# Designing a small binder against the ribosomal protein L7ae

The target is the 50S ribosomal protein L7ae from Veillonellaceae, a member of a family of RNA-binding proteins found in the large ribosomal subunit. The sequence used here may be one domain of it. Both the structures and the outcomes below were computed, and no binding has been measured in a laboratory.

Target sequence: MTLEDLKQSSAVVGMKETQRAVEKKMAQCVFVASDCDEEIIQFLNNICIQYGVPIISSFTKKEIGRACHIKVKASACAVIDFR

The binder is a 94-residue helical minibinder.

Starting design: MSARRERVARRVVRLVKRRYRLSDAVARILRMLLLKLLREPRRSVRSVQEDVARELEGRGERREARALRRMPYEFGSWAEVMRRRVEEEMAAAQ

Predicted complex (target, then binder):
């Protein structure tokens, strides 16, 4: 799963929005920024494992924000529908 | 581990590879992780990851072993997701 795949997908952006999407079983996968605090990455990873959602942690906040078509950095996003 | 469970595991890896557009190398690593986790369900994912990394090194696949060690959250979460899907498919077949 790449940033190009994220760019072409329907996604929700933000830590709270990501967590909610995962808990509602709407998320197909999750991107969490590699430059987040380790505790934040582990927290989101544990939630993703709990709900059976794969996580990707190899891209920065800037890269995720750009792929989600926003002008700011993003700590996390959840893909709702792959394209 | 039963032959049926192993067959389901291999199918799950193929489905995940296609759905998430994973490379052949990544899919092979995930299959090794998943099969070990299913064979040794009481072991931690991290200890299984280390065993697979050593096995890859022994085969001369040092880049794959390094990738596995550098990305513990990605490979760990994917393996757990796949293990859960295997268990779900095994239960649904009853």
């Amino acid at each position: 799963m790449t940033l190009e795949d994220l760019k072409q997908s329907s996604a929700v952006v933000g830590m709270k929005e990501t967590q909610r999407a995962v808990e509602k079983k709407m998320a197909q996968c999750v991107f969490v920024a590699s430059d987040c605090d380790e505790e934040i990455i582990q927290f989101l990873n544990n939630i993703c494992i709990q709900y059976g959602v794969p996580i990707i942690s190899s891209f920065t906040k800037k890269e995720i924000g750009r792929a989600c078509h926003i002008k700011v950095k993003a700590s996390a996003c959840a893909v709702i529908d792959f394209r | 581990m039963s032959a049926r469970r192993e067959r389901v595991a291999r199918r799950v890896v193929r489905l995940v590879k296609r759905r998430y557009r994973l490379s052949d190398a990544v899919a092979r690593i995930l299959r090794m992780l998943l099969l070990k986790l299913l064979r040794e369900p009481r072991r931690s994912v991290r200890s299984v990851q280390e065993d697979v990394a050593r096995e890859l090194e022994g085969r001369g696949e040092r880049r794959e072993a390094r990738a596995l060690r550098r990305m513990p959250y990605e490979f760990g979460s994917w393996a757990e997701v796949m293990r859960r899907r295997v268990e779900e498919e095994m239960a649904a077949a009853q």

## The site and the starting contacts

The site mixes helix, strand and loop. One side offers polar groups and charge: Asp5, Glu38, Gln42 and Asn45 on helices, and Gln28 on a strand. The other is a loop running from Gly52 to Ser58, rich in greasy residues such as Val53, Pro54, Ile55 and Ile56. Met1 and Phe82 add more hydrophobic surface.

The starting binder met this site with two stretches. At the end of helix 1, its Arg19 and Tyr20 reached target residues Gln28, Met1, Pro54 and Phe82, and Arg21, in the loop just after, formed a salt bridge with Asp5. Along helix 5, binder residues Tyr73, Glu74, Ser77, Trp78, Val81 and Arg84 covered the target's helix and its hydrophobic loop.

## Helix 1 meets helix 5

The first candidate carried three changes to the binder: Arg19 to Tyr, Tyr20 to Val and Arg84 to Phe. Together they were predicted to be severely damaging, and the starting design was kept. Arg19 had hydrogen-bonded to the target's Gln28, Tyr20 had packed against Met1, Pro54 and Phe82, and Arg84 had hydrogen-bonded to the backbone of Ile49. The model could not settle on a placement for the variant, so its new contacts are unknown. One likely factor is that Val is too small to replace a Tyr ring, though the three changes cannot be separated.

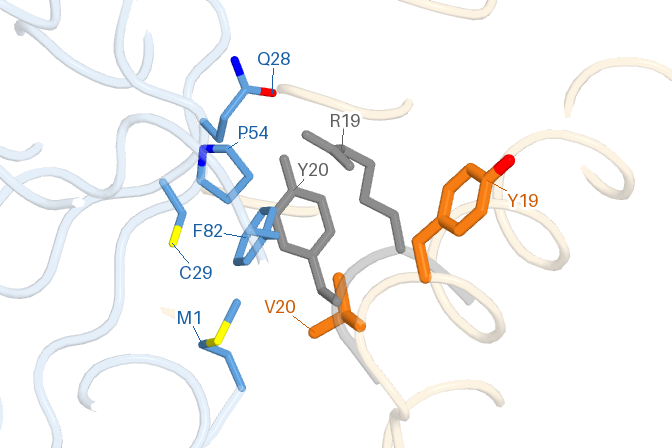
Binder changes Tyr20 to Val and Arg19 to Tyr, laid onto the earlier design's pose, with old side chains in gray, new ones in orange and target residues Met1, Gln28, Cys29, Pro54 and Phe82 in blue. Each close-up shows one of several predicted models, with close polar atoms joined by dashes; a bond that most other predictions lack is treated as absent in the text.

The second candidate, again built on the starting design, combined Tyr20 to Phe, Tyr73 to Leu and Glu74 to Ile. It was expected to be a far weaker binder and was set aside. Before the changes, Tyr73 hydrogen-bonded to the target's Glu38 and packed on Glu38, Ile41, Gln42 and Asn45, while Glu74 hydrogen-bonded to Ser58 and to the backbone of Ser57 and Ser58. Leu and Ile cannot make such side-chain hydrogen bonds, which may have mattered here. No reliable pose emerged to show what replaced them.

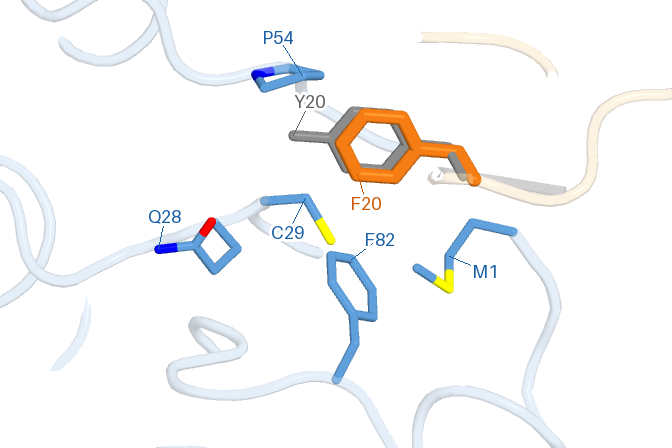
Binder change Tyr20 to Phe, laid onto the earlier design's pose, near target residues Met1, Gln28, Cys29, Pro54 and Phe82.

## The loop before helix 5, and position 78

Next came Met71 to His, in the loop leading into helix 5, with Trp78 to Phe on the helix itself. This pair was predicted to be strongly advantageous, and it became the best design so far. Met71 had made no steady contact with the target; His71 came just within reach of Ser58. Trp78 had packed on Pro54 and Ile56 and hydrogen-bonded to the backbone of Ile55, whereas Phe78 kept only the packing on Pro54. Glu74 also lost its hydrogen bond to the backbone of Ser57. A smaller aromatic ring may simply suit this loop better, but the contact count does not explain so large a gain, nor can it be assigned to either change.

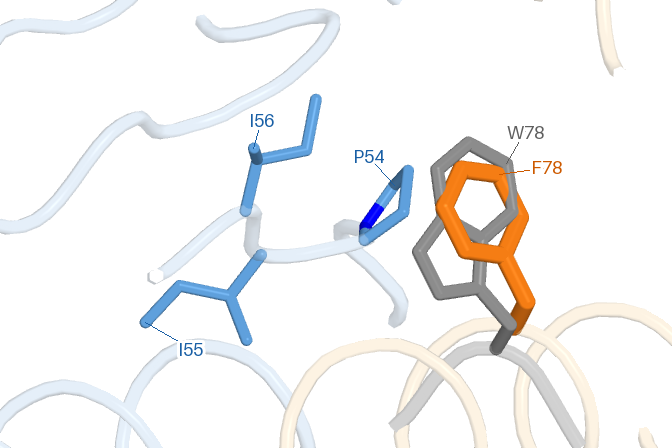
Binder change Trp78 to Phe beside target residues Pro54, Ile55 and Ile56.

A four-change candidate followed: Leu22 to Phe, Arg46 to Met, Tyr73 to Ala and Glu74 to Lys. The set was predicted to be highly damaging, so the previous design stood. Leu22 had only grazed the target's Met1, and Arg46 had no steady contact. Tyr73, by contrast, had hydrogen-bonded to Glu38 and Gln42 and packed across Glu38, Ile41, Gln42 and Asn45, while Glu74 had packed on Ile56. Ala has neither the ring nor the hydroxyl of Tyr, making its loss a plausible contributor. With no dependable pose, the separate effects stay unresolved.

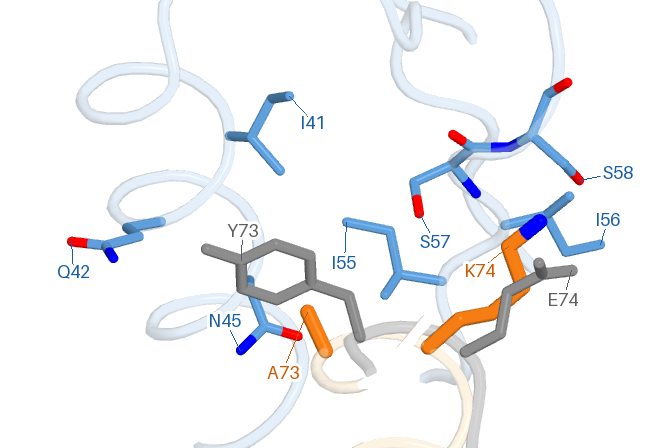
Binder changes Tyr73 to Ala and Glu74 to Lys, laid onto the earlier design's pose, near target residues Ile41, Gln42, Asn45, Ile55, Ile56, Ser57 and Ser58.

## The arginines and their neighbors

The next candidate changed Arg19 to Phe, Tyr20 to Trp and Arg84 to Thr. It was expected to bind much more weakly, and nothing was carried forward. In the best design so far, Arg19 hydrogen-bonded to the target's Gln28 and packed on Phe82. Tyr20 packed on Met1, Pro54 and Phe82, hydrogen-bonded through its side chain to the backbone of Gln28, and shared a backbone-to-backbone hydrogen bond with Met1. Arg84 hydrogen-bonded to the backbone of Ile49 and Gln50 and packed on Gly52. Phe and Thr both give up the long, charged Arg side chain, a possible reason for the drop, although the bulkier Trp could also be involved.

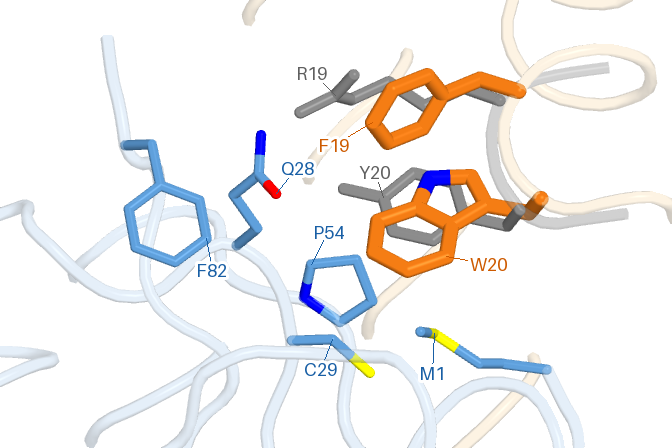
Binder changes Tyr20 to Trp and Arg19 to Phe near target residues Met1, Gln28, Cys29, Pro54 and Phe82.

Then Arg21 to Tyr, Ser77 to Asp and Arg84 to Lys were tried together. The combination was predicted to be sharply damaging and was not kept. Arg21 had held a salt bridge with the target's Asp5. Ser77 had packed on Pro54 and hydrogen-bonded to the backbone of Ile55, and Arg84 had its contacts at Ile49, Gln50 and Gly52. Tyr carries no positive charge to pair with Asp5, which probably counted against it. Still, the model found no trustworthy arrangement, and the other two changes may share the blame.

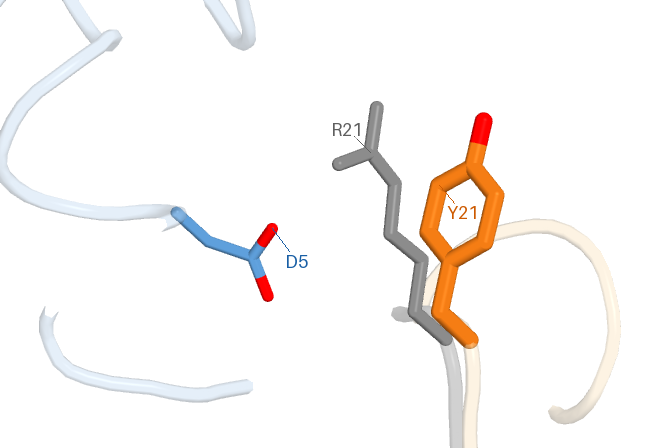
Binder change Arg21 to Tyr, laid onto the earlier design's pose, beside target residue Asp5.

Another candidate joined Tyr20 to Glu, Tyr73 to Phe, Ser77 to Asp and Phe78 to Ala. A much weaker binder was expected, and the best design so far was unchanged. Tyr20 had sat among the target's Met1, Pro54 and Phe82, Tyr73 against its helix, Ser77 at Pro54 and Ile55, and Phe78 on Pro54. Glu puts a charge where an aromatic ring had met mostly hydrophobic surface, a poor match on general grounds. The modelled pose was too uncertain to tell which of the four changes did most harm.

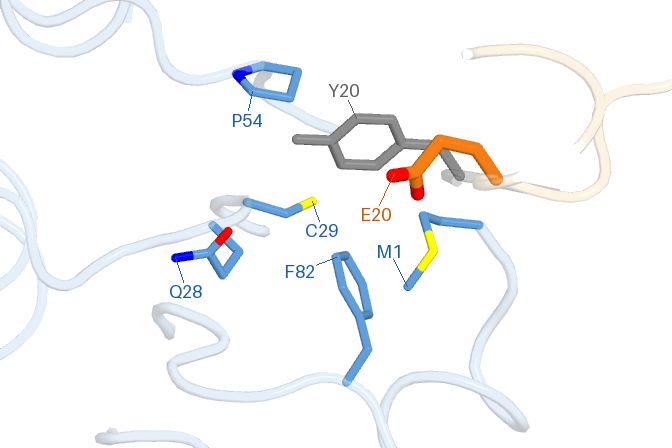
Binder change Tyr20 to Glu, laid onto the earlier design's pose, near target residues Met1, Gln28, Cys29, Pro54 and Phe82.

## Helices 1 and 2, away from the target

The following changes lay outside the contact surface: Arg4 to Glu and Ala9 to Gly on helix 1, and Val26 to Met on helix 2. The trio was predicted to be advantageous, by a plain margin, and became the best design so far. None of the three positions touched the target before or after. Elsewhere, Glu74 regained its hydrogen bond to the backbone of the target's Ser57, while Arg19 stopped packing on Phe82. These mixed shifts do not explain the gain.

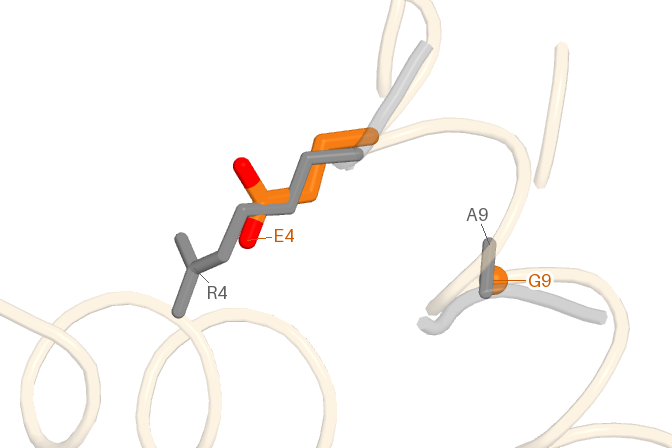
Binder changes Arg4 to Glu and Ala9 to Gly, with no target residue close enough to be drawn.

Val16 to Ser and Ala25 to Ser, also on helices 1 and 2, came next. The pair was predicted to be tolerated, with no real difference in rank, so it was not adopted. Neither position contacted the target in either version. Phe78 gained packing on Ile56, but Tyr20 lost its hydrogen bond to the backbone of Gln28 and Ser77 its packing on Pro54. Those gains and losses may roughly offset each other.

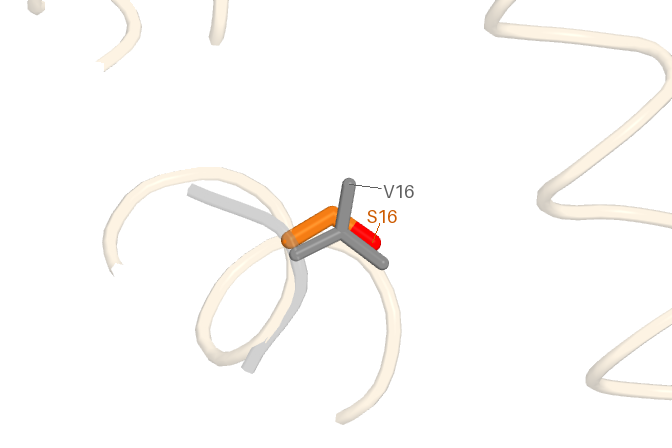
Binder change Val16 to Ser, with no target residue close enough to be drawn.

## Along helix 5

Attention returned to the contact surface with Arg19 to Leu, Glu74 to Met, Val81 to Trp and Arg84 to Ser. This candidate was predicted to be severely damaged and was dropped. Arg19 had hydrogen-bonded to the target's Gln28; Glu74 had packed on Ile56 and hydrogen-bonded to the backbone of Ser57. Val81 had packed on Gly52, Val53 and Pro54, with Arg84 beside it at Ile49, Gln50 and Gly52. Trp is far larger than Val and may not fit the same space, but without a firm pose that remains only one candidate cause among four.

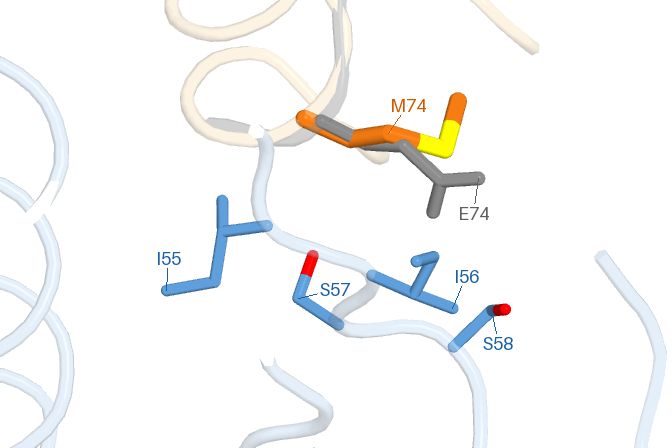
Binder change Glu74 to Met, laid onto the earlier design's pose, near target residues Ile55, Ile56, Ser57 and Ser58.

Three more helix 5 changes were then combined: Tyr73 to Ser, Glu74 to Val and Val81 to Tyr. They were expected to weaken binding greatly, and the earlier design was retained. The original Tyr73 had spanned the target's Glu38, Ile41, Gln42 and Asn45, Glu74 had reached Ile56 and Ser57, and Val81 had packed on Gly52, Val53 and Pro54. Ser is polar but far too small to cover what a Tyr ring covers, which may be part of the explanation. No convincing pose was available to divide the effect.

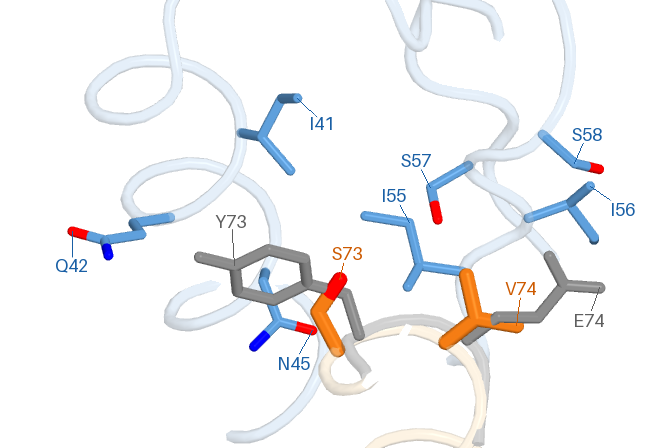
Binder changes Tyr73 to Ser and Glu74 to Val, laid onto the earlier design's pose, near target residues Ile41, Gln42, Asn45, Ile55, Ile56, Ser57 and Ser58.

## Helices 1 and 4, off the contact surface

Val16 to Ser appeared again, now with Ala67 to Ser on helix 4. The combination was predicted to be tolerated, leaving the best design so far in place. Neither residue met the target before or after. As with the earlier Val16 pairing, Phe78 gained packing on Ile56, while Tyr20 lost its hydrogen bond to the backbone of Gln28 and Ser77 its packing on Pro54. Again, a rough balance of small shifts is a reasonable reading.

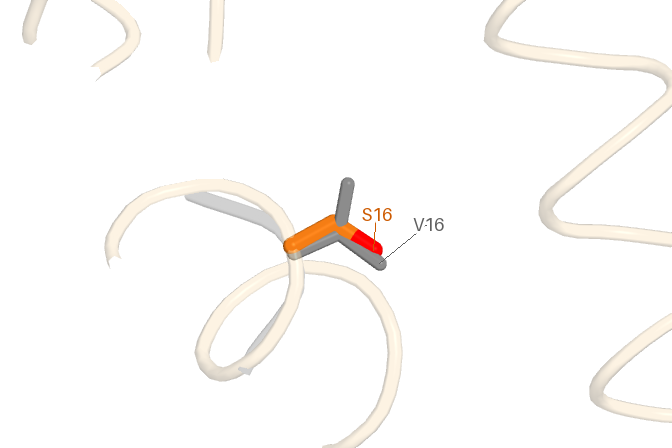
Binder change Val16 to Ser, with no target residue close enough to be drawn.

## Tyr20 and the residues around it

The next candidate changed Tyr20 to Asn, Glu74 to Leu and Arg84 to Asn. It was predicted to be profoundly damaging and was not carried forward. Tyr20 had packed on the target's Met1, Cys29, Pro54 and Phe82 besides its hydrogen bonds to Met1 and Gln28. Glu74 had worked at Ile56 and Ser57, and Arg84 at Ile49, Gln50 and Gly52. Asn is small and polar, so it probably could not replace the aromatic packing. The lack of a clear pose leaves the other two changes equally open to suspicion.

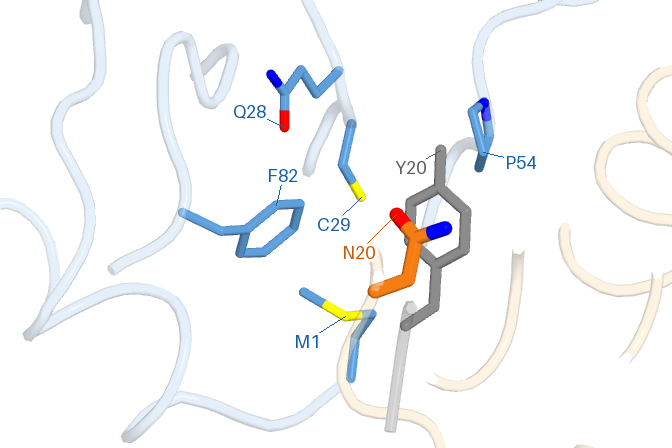
Binder change Tyr20 to Asn near target residues Met1, Gln28, Cys29, Pro54 and Phe82.

Tyr20 to Gln was then tested alongside Leu22 to Arg and Ser77 to Thr. The prediction was again of a far weaker binder, and the best design so far held. Tyr20 had the same contacts as before, Leu22 just brushed the target's Met1, and Ser77 packed on Pro54 and Ile55 while hydrogen-bonding to the backbone of Ile55. Gln, like Asn, has no aromatic ring for the hydrophobic surface here. Thr keeps a hydroxyl but adds bulk, and its own effect cannot be isolated.

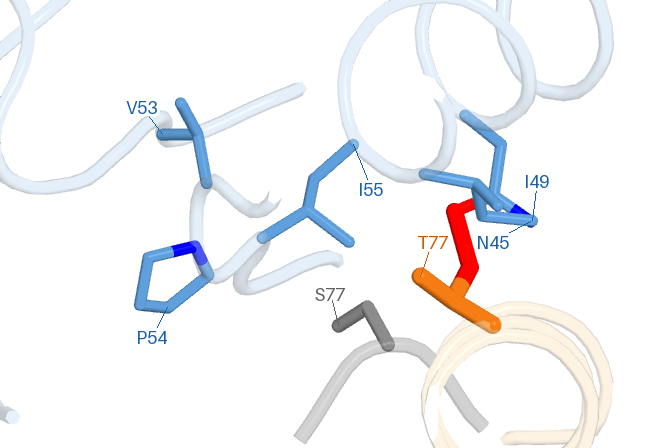
Binder change Ser77 to Thr near target residues Asn45, Ile49, Val53, Pro54 and Ile55.

## Helix 1 and helix 5 revisited

Leu15 to Arg on helix 1 was paired with Ala67 to Ser on helix 4. The pair was predicted to be tolerated, ranking level with the best design so far, which was kept. Neither position contacted the target in either version. The one recorded shift was Arg19 packing on the target's Phe82 once more, evidently not enough to alter the predicted ranking.

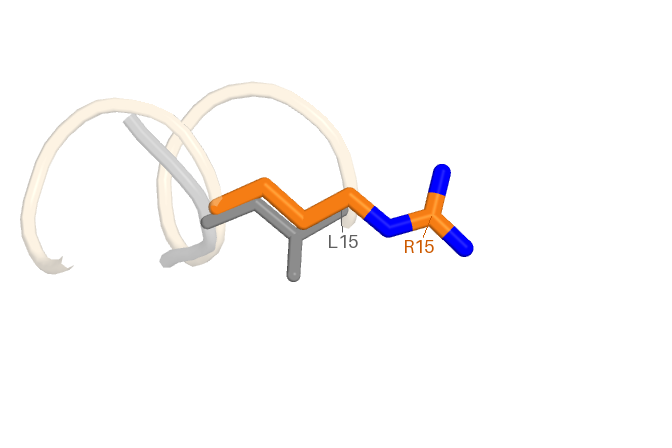
Binder change Leu15 to Arg, with no target residue close enough to be drawn.

A further candidate combined Tyr20 to Phe, Glu74 to Met and Arg84 to Leu. These changes were expected to be neutral overall, and they were not adopted. Phe20 kept the backbone hydrogen bond with the target's Met1 and the packing on Cys29, Pro54 and Phe82, but lost the side-chain hydrogen bond to the backbone of Gln28. Met74 packed on Ile56 and Ser58 and hydrogen-bonded to Ser57 through its own backbone, while Leu84 made only slight contact with Ile49. Phe78 gained Ile56, Tyr73 lost Asn45 and Ser77 lost Pro54. Retained aromatic and hydrophobic packing may have offset the lost polar contacts.

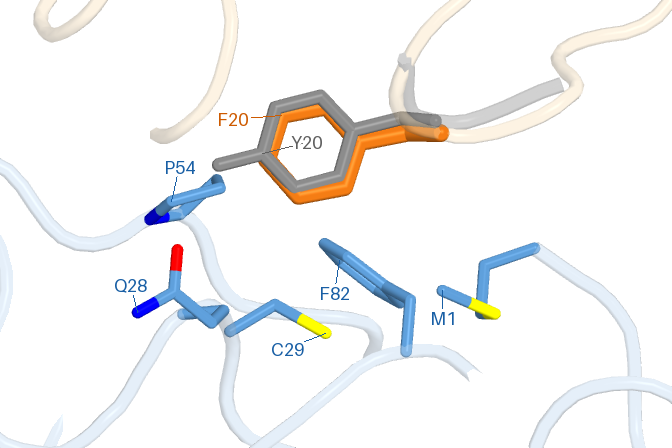
Binder change Tyr20 to Phe near target residues Met1, Gln28, Cys29, Pro54 and Phe82.

Four changes away from the target followed: Arg5 to Met and Leu15 to Arg on helix 1, Ala25 to Ser on helix 2 and Gln49 to Leu on helix 3. The set was predicted to be advantageous, a plain gain, and replaced the best design so far. None of the four residues touched the target. Arg19 regained packing on Phe82 and Phe78 on Ile56, while Ser77 lost Pro54. The added packing may have helped, but similar shifts had accompanied unchanged rankings, so the contacts do not settle the cause.

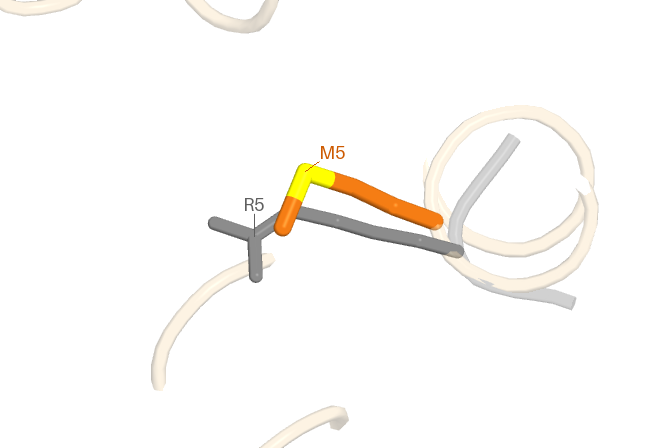
Binder change Arg5 to Met, with no target residue close enough to be drawn.

## The final design

That last candidate was the best overall, and it is expected to be a much stronger binder than the starting design.

Final design: MSAEMERVGRRVVRRVKRRYRLSDSMARILRMLLLKLLREPRRSVRSVLEDVARELEGRGERREARALRRHPYEFGSFAEVMRRRVEEEMAAAQ

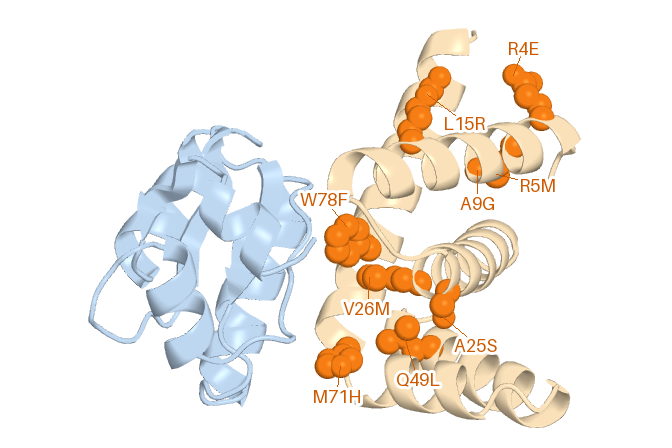
The whole final complex, with the target in pale blue, the binder in pale orange and the side chains that differ from the start shown as orange spheres.

## What this target wants from a binder

The predictions favor an aromatic residue at binder position 20, against the target's Met1, Cys29, Pro54 and Phe82. Tyr was kept throughout, and Phe was tolerated in one combination but not in another. Val, Glu, Asn, Gln and Trp appeared only in damaging sets.

Position 73 favors Tyr, which combines a broad ring with hydrogen bonds to the target's Glu38 and Gln42. Leu, Ala, Phe and Ser all came in damaging sets, though never alone. Position 78 favors Phe against Pro54 and Ile56; it arrived in a strongly favorable pair, whereas Ala came in a damaging set.

Small residues look safest at 77 and 81: Ser beside Ile55, and Val against Gly52, Val53 and Pro54. Asp or Thr at 77, and Trp or Tyr at 81, are best avoided on present evidence. Arg21 offers a positive charge to Asp5, and Arg19 reaches Gln28 and Phe82; no set that replaced either was tolerated.

Positions 74 and 84 are less clear. Glu74 and Arg84 make useful polar contacts, yet Met and Leu were tolerated there together. Other replacements came only in damaging sets, so their individual costs remain unknown.

Finally, residues that never touch the target still matter in the predictions. Two sets of such changes brought plain gains that the contacts cannot explain, making these positions worth exploring while the main contacts are held steady.